The target is a TonB family protein from Brevundimonas, possibly a single domain of it. Its binding site spans helix, strand and loop residues and combines aromatic side chains with several arginines. The binder is an antibody Fv.

Target sequence: MADLRREHPPAALRARRGGRGEVSCVIRADTTLEACRLVRETPPGYGFGEAALRAARYFRFQPPTRGGVPLVGERVTFGVEFGPSPGSEAR

Starting design: VH: QVQLVQSGAEVKKPGASVKVSCKVSGYSLTDYNVHWVRQAPGKGLEWMGGFFHLLGFSIYAQKFQGRVTMTEDTSTDTAYMELSSLRSEDTAVYYCATTEASDGFSLPLEPWGQGTLVTVSS VL: QSVVTQPPSVSAAPGQKVTISCSGSSSLLRYFSISWYQQLPGTAPKLLIYDNNKRPSGIPDRFSGSKSGTSATLGITGLQTGDEADYYCGTNTLNPPLGVFGGGTKLTVL

The predicted pose of the binder on its target:
Amino acid sequence: MADLRREHPPAALRARRGGRGEVSCVIRADTTLEACRLVRETPPGYGFGEAALRAARYFRFQPPTRGGVPLVGERVTFGVEFGPSPGSEAR
Amino acid sequence: QVQLVQSGAEVKKPGASVKVSCKVSGYSLTDYNVHWVRQAPGKGLEWMGGFFHLLGFSIYAQKFQGRVTMTEDTSTDTAYMELSSLRSEDTAVYYCATTEASDGFSLPLEPWGQGTLVTVSS
Amino acid sequence: QSVVTQPPSVSAAPGQKVTISCSGSSSLLRYFSISWYQQLPGTAPKLLIYDNNKRPSGIPDRFSGSKSGTSATLGITGLQTGDEADYYCGTNTLNPPLGVFGGGTKLTVL
């Protein structure tokens, strides 16, 4: 089954503008993420937060360890950038 | 097995653009995420970015933001990488490589295309 | 400058063992698995090790991998002249979690 997705957040807000969504998620034992929530989006109002929440399904994080024991359930916070980057492009 | 076959070598002048193709055979392109990695002569591997089918967007390494576009044509099972405003330091072999669609951005990458040499010279 | 670093070269005689390190920050390696790639002269890279220590089908067991703390290690036993190649580790950055490779290690079999 083919899944079609936009290259950028919703078409109504696509002005060839880049942005960033920051999310906080729980690391599962299988390295996938759950219970993700939006931390912030930059710039606001273009849907980058929701896009980052959807993208979180594609990131894999190993649970950190303490004394060799996995700390399942730990949260990680990270950003997803959608190009072009917010403001001007790096040169 | 899945095979990736890339377009042939290109010679470009500074300021031009290049578009490299990567045809997926054996399976549908939509089963994979296609990543692009380049290697300048005598240098190491440099991850450039990738396209996520399930979400329909690309993520690029910061170094290439604004100069690179990664697209796909599912009707021909072909992925593309276009690099604009070429400079001599963009001379490299450009590889496509895959992960399964469910594997996300995580390495590892397997298989790899054969590579496409792009030479930028005046 | 690489997020992960490798020695630029290693060498050993046929039949010996060699190890190749891949070092990064503890926070980065804490969250991401390591893969290893062999690149024979004039060819595309080939996956040797994934998920820190697993071999894809067709990779002989004289190739091994491990990861601890701030480093990962590729081990190659029973060296053959055909093992002469460049070896790369690969992983992800944290923020954003993008792909990244070490600088590569040239293995010479003397």

Numbering is sequential along each chain. Binder residues are labelled heavy or light, and unlabelled residues belong to the target. All structures are computed, so every effect on binding is a prediction rather than a measurement. Each variant is made from and compared with the working design, the best obtained so far.

The first variant is heavy H53F/light N95D. Heavy His53, in CDR-H2, has no stable target contact, while light Asn95, in CDR-L3, hydrogen-bonds to Arg20 and the Gly79 backbone. The pair is flagged for a large predicted affinity gain and becomes the working design. Heavy Phe53 rests against Arg5 and Arg6. Light Asp95 keeps the Gly79 bond, packs against Phe78 and forms a salt bridge with Arg20. Both the charge pairing and the added packing may contribute.

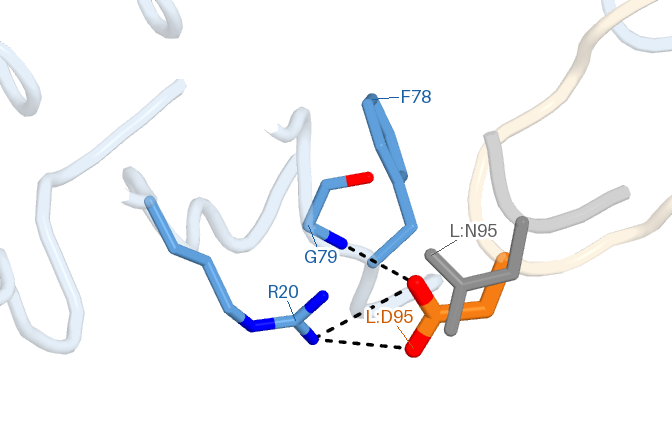
Light N95D beside Arg20, Phe78 and Gly79, with the old side chain gray, the new one orange and target residues blue. In every panel, a dashed line is a polar contact in that particular model; the text follows the consensus of the predictions, so the two can differ.

Heavy F53W/light Y31M enlarges the ring beside Arg5 and Arg6 and replaces a CDR-L1 tyrosine. Light Tyr31 contacts Ile27, Phe61, Pro64 and Val76, packs and hydrogen-bonds with Glu74, and pairs its backbone with that of Gln62. The change seems to hurt predicted binding severely. No reliable pose emerges, so new contacts cannot be assigned. Methionine may be a poor substitute for the ring and hydroxyl, or tryptophan may be too bulky.

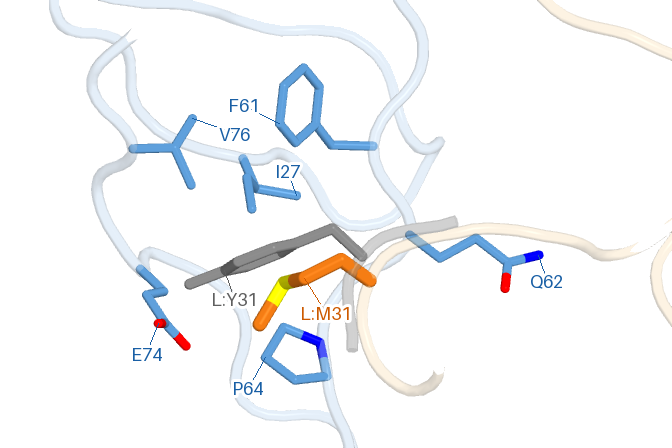
Light Y31M overlaid on the earlier pose, among Ile27, Phe61, Gln62, Pro64, Glu74 and Val76.

Heavy F53H/G104E restores histidine in place of the ring touching Arg5 and Arg6, and replaces a CDR-H3 glycine that grazes Tyr58 and Arg60. In the modelled complex, this is a strongly affinity-reducing change. The binder cannot be placed with confidence. Despite the nearby positive charge of Arg60, glutamate may crowd or distort the loop, although the reversion could also contribute.

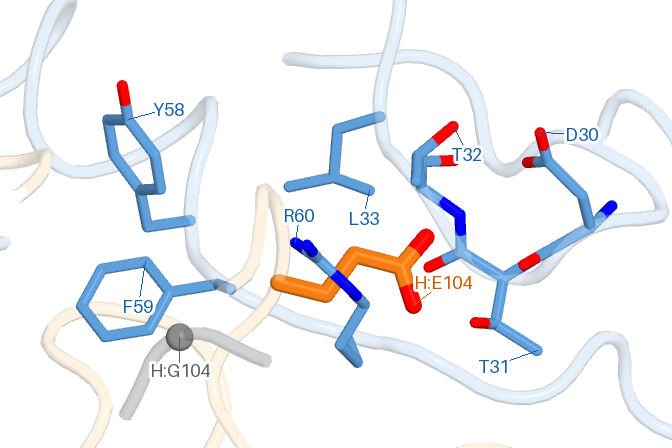
Heavy G104E overlaid on the earlier pose, near Tyr58, Phe59 and Arg60.

Heavy G56T/light P96I alters two residues with marginal contacts: heavy Gly56 brushes Arg6 and Pro9, and light Pro96 brushes Gly79. With these mutations, affinity is expected to fall sharply. The model yields no dependable binding geometry. Glycine permits unusual backbone angles and proline restricts them, so either replacement could reshape its loop.

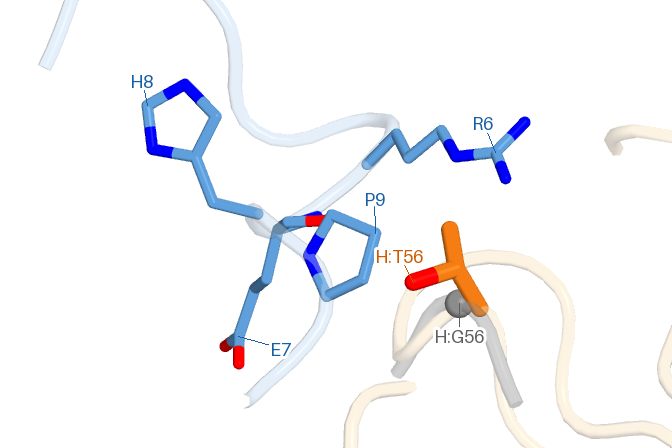
Heavy G56T overlaid on the earlier pose, beside Arg6, Glu7, His8 and Pro9.

Heavy T30I/light Y31T changes a CDR-H1 threonine that just reaches Arg5, along with the tyrosine lying among Ile27, Phe61, Pro64, Glu74 and Val76. The prediction flags a large affinity loss, again without a trustworthy pose. Threonine is probably too short to cover the tyrosine's patch, though the heavy-chain mutation may share responsibility.

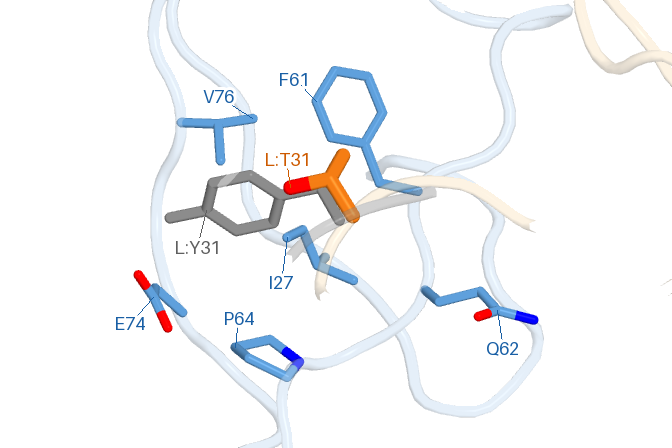
Light Y31T overlaid on the earlier pose, with Ile27, Phe61, Gln62, Pro64, Glu74 and Val76.

Heavy F53T/S106N removes the ring against Arg5 and Arg6 and lengthens a CDR-H3 serine in faint contact with Arg60. The change seems to help predicted binding, and both mutations are carried forward. Heavy Thr53 has no persistent contact in this model, whereas heavy Asn106 lies against Arg60 and hydrogen-bonds to its backbone. The amide's longer reach is a plausible explanation, but neither mutation is tested alone.

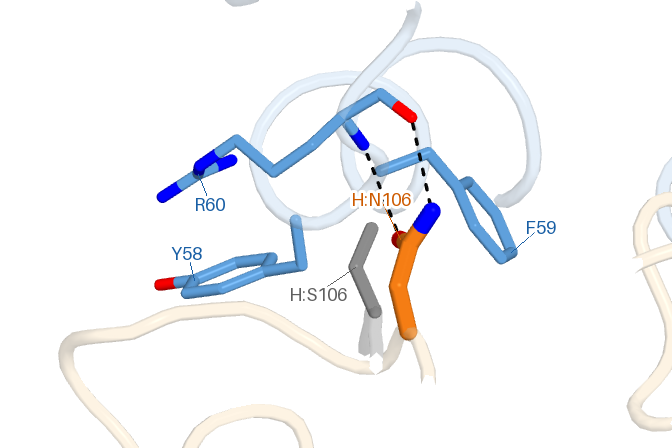
Heavy S106N beside Tyr58, Phe59 and Arg60.

Heavy G104T/light F32M replaces the glycine skirting Tyr58 and Arg60 and a CDR-L1 phenylalanine resting on Phe61. For the computed complex, the variant is strongly affinity-reducing, and its pose is unresolved. As with glutamate, a side chain at heavy position 104 may be hard to accommodate. Losing the aromatic pairing with Phe61 could matter too.

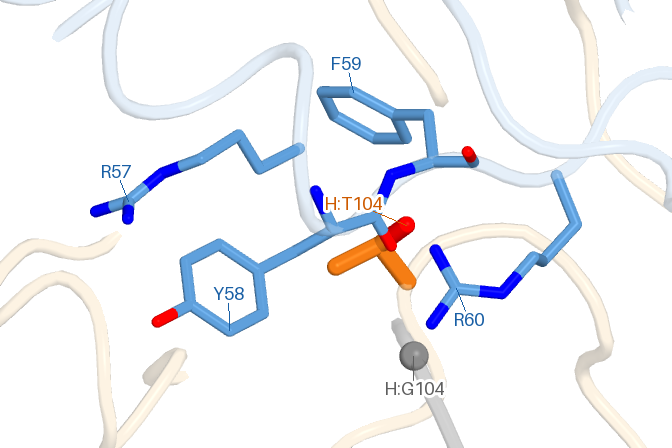
Heavy G104T overlaid on the earlier pose, near Arg57, Tyr58, Phe59 and Arg60.

Heavy F51W/F52E mutates adjacent CDR-H2 residues. Heavy Phe51 makes no regular target contact, while heavy Phe52 sits against Tyr58 and Phe59. With this pair, predicted affinity drops steeply. Heavy Trp51 gains no stable contact, and heavy Glu52 retains only Tyr58. The binder shifts, losing the packing of light Tyr31 with Glu74 and of light Pro96 with Glu81. A carboxylate probably suits this aromatic surface poorly, and tryptophan may disturb the loop's support.

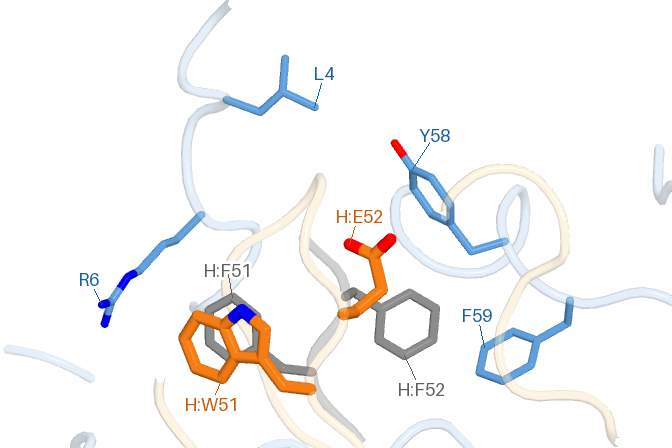
Heavy F51W/F52E with Leu4, Arg6, Tyr58 and Phe59.

Heavy T30N/light P97Y changes a threonine now lacking steady contact and a CDR-L3 proline set against Phe59 and Phe78. The variant is flagged as making little difference to predicted affinity and is not retained. Heavy Asn30 grazes Arg6. Light Tyr97 keeps Phe59, loses Phe78 and adds a backbone hydrogen bond with Gly79, so the gains and losses may cancel.

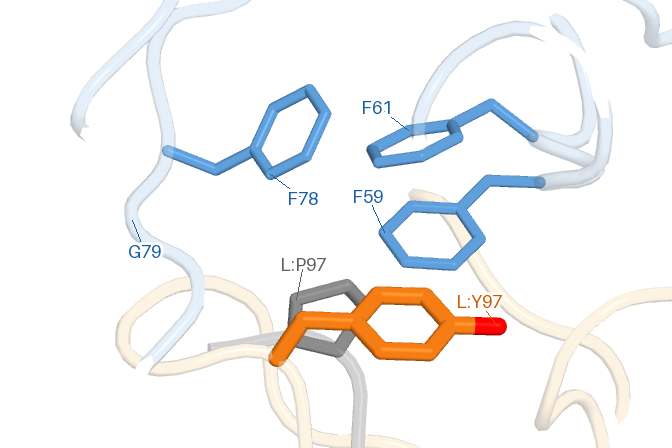
Light P97Y beside Phe59, Phe61, Phe78 and Gly79.

Heavy F52M/E110D replaces the ring on Tyr58 and Phe59 and shortens a CDR-H3 glutamate with no stable target contact. The change appears to help modelled binding and gives the new working design. Heavy Met52 keeps both aromatic partners and also reaches Ala55, suggesting that a flexible nonpolar chain fits this surface well. Heavy Asp110 adds no contact, although an indirect effect remains possible.

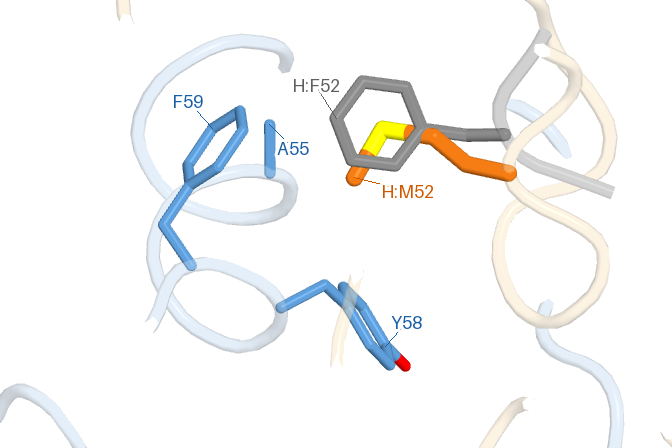
Heavy F52M beside Ala55, Tyr58 and Phe59.

The next variant is heavy T53F/light P96Q. In the working design, heavy Thr53 now hydrogen-bonds to Arg6 through both backbone and side chain, and light Pro96 lightly touches Gly79, Val80 and Glu81. In the complex, this is predicted to be an affinity-reducing change. Heavy Phe53 only brushes Arg6, while light Gln96 packs against Glu81. Heavy Ser58 and heavy Tyr60 gain contacts with Gly83, and heavy Ile59 with Val80. However, heavy Ser102 loses its bond to Arg60, and light Asp95 loses Phe78 and Gly79. The lost hydrogen bonds may outweigh the additions.

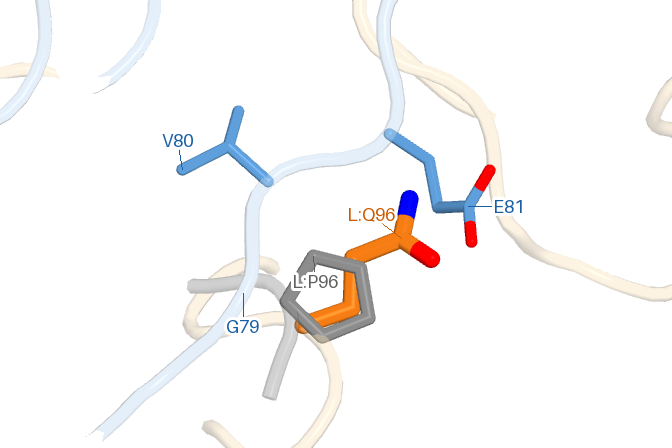
Light P96Q beside Gly79, Val80 and Glu81.

Heavy T53F/D103E replaces the same Arg6-bonded threonine and extends an aspartate at the edge of Arg60. With these mutations, affinity is expected to decrease. Heavy Phe53 finds no lasting contact, and heavy Glu103 still only grazes Arg60. The pose moves: heavy Phe57 gains Tyr58, but heavy Leu54 loses it, and heavy Met52 loses Ala55 and Phe59. The Arg6 bonds may therefore help position CDR-H2.

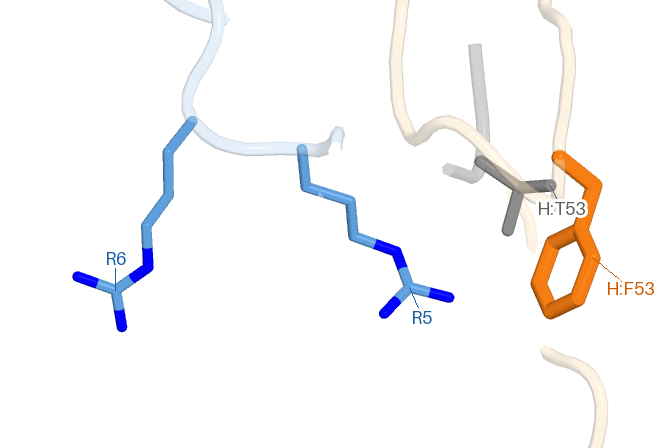
Heavy T53F near Arg5 and Arg6.

Heavy M52I/light D95S changes the methionine spanning Ala55, Tyr58 and Phe59 and the aspartate engaging Arg20, Phe78 and Gly79. The pair is flagged for a predicted affinity loss. Heavy Ile52 reaches only Tyr58, which heavy Phe105 now also packs against. Light Ser95 keeps Phe78 and Gly79 but offers Arg20 a hydrogen bond in place of the salt bridge. Reduced nonpolar coverage and the missing charge are both plausible causes.

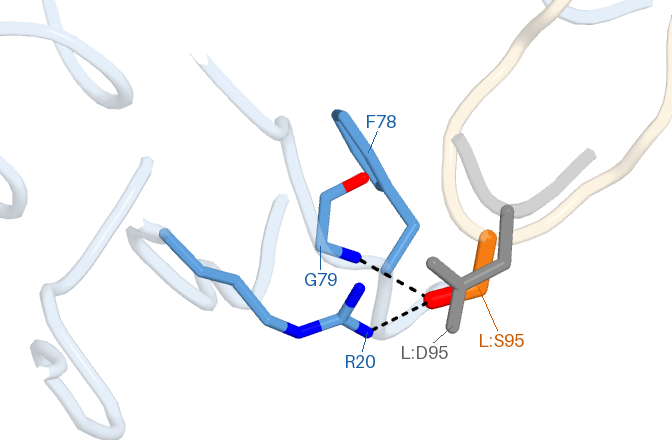
Light D95S beside Arg20, Phe78 and Gly79.

Heavy T53F/light T93G replaces the threonine bonded to Arg6 and a CDR-L3 threonine without regular target contact. The change seems to hurt computed binding. Heavy Phe53 lies against Arg6 without hydrogen bonds, and light Gly93 gains no contact. Heavy Met52 loses Phe59, while other heavy-chain residues add packing with Leu4, Tyr58 and Val80. The recurring decline with different partner mutations suggests that threonine suits heavy position 53 better in this background.

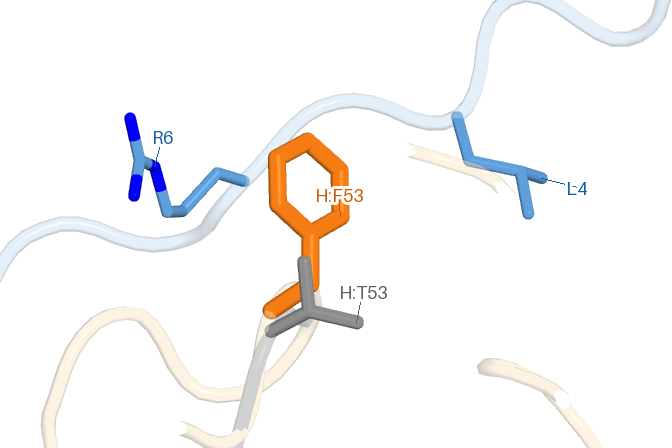
Heavy T53F near Leu4 and Arg6.

Heavy D103E/light P96Q alters the aspartate bordering Arg60 and the proline skimming Gly79, Val80 and Glu81. For the modelled complex, the variant is affinity-reducing. Heavy Glu103 bonds to Arg60 through its backbone and light Gln96 packs against Glu81, but heavy Met52 loses Phe59 and light Asp95 loses Phe78 and Gly79. Both variants containing light P96Q show those light Asp95 losses, suggesting that the proline holds its neighbor in place.

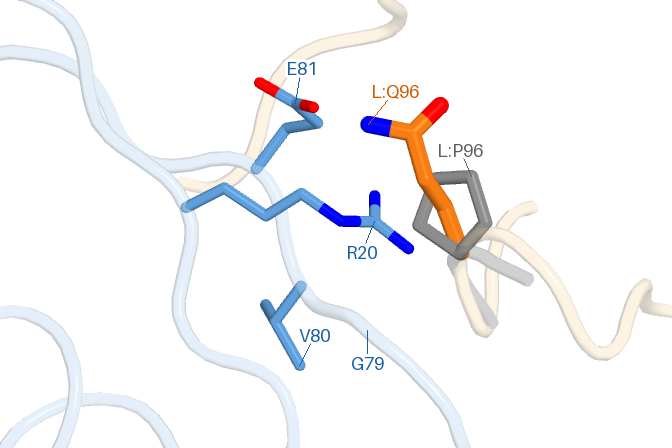
Light P96Q with Arg20, Gly79, Val80 and Glu81.

The best design overall carries heavy F52M/H53T/S106N/E110D and light N95D relative to the start. It is predicted to bind far better than the starting design, and its interface is modelled with moderate confidence.

Final design: VH: QVQLVQSGAEVKKPGASVKVSCKVSGYSLTDYNVHWVRQAPGKGLEWMGGFMTLLGFSIYAQKFQGRVTMTEDTSTDTAYMELSSLRSEDTAVYYCATTEASDGFNLPLDPWGQGTLVTVSS VL: QSVVTQPPSVSAAPGQKVTISCSGSSSLLRYFSISWYQQLPGTAPKLLIYDNNKRPSGIPDRFSGSKSGTSATLGITGLQTGDEADYYCGTNTLDPPLGVFGGGTKLTVL

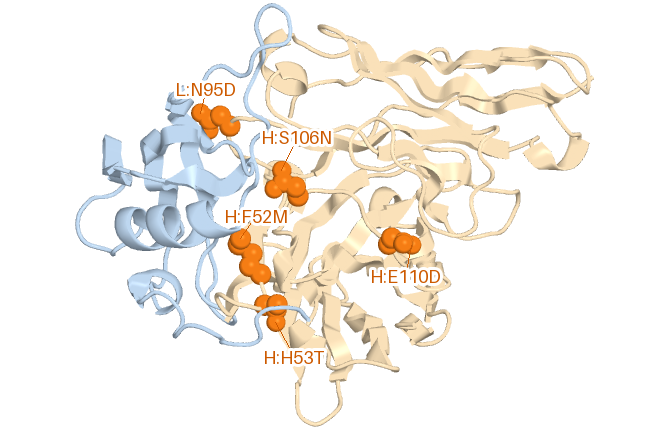
The final complex, with the target pale blue, the binder pale orange and side chains that differ from the start as orange spheres.

Because the mutations come in pairs, preferences at single positions remain inferences. On the light chain, the predictions favor aromatic residues at positions 31 and 32 around Phe61, an aspartate at 95 facing Arg20, and proline at 96, while 97 appears to accept proline or tyrosine. On the heavy chain, they favor a flexible nonpolar residue at 52 across Ala55, Tyr58 and Phe59, a small hydrogen-bonding residue at 53 beside Arg6, and an amide at 106 reaching the Arg60 backbone. Heavy Leu54, heavy Leu55, heavy Phe57 and heavy Phe105 supply further packing but are never varied. The predictions argue against charge or branching at heavy 52, a return to phenylalanine at heavy 53, loss of the CDR-L1 rings, and replacement of heavy Gly56, heavy Gly104 or light Pro96, whose sparse contacts may understate their role in loop shape.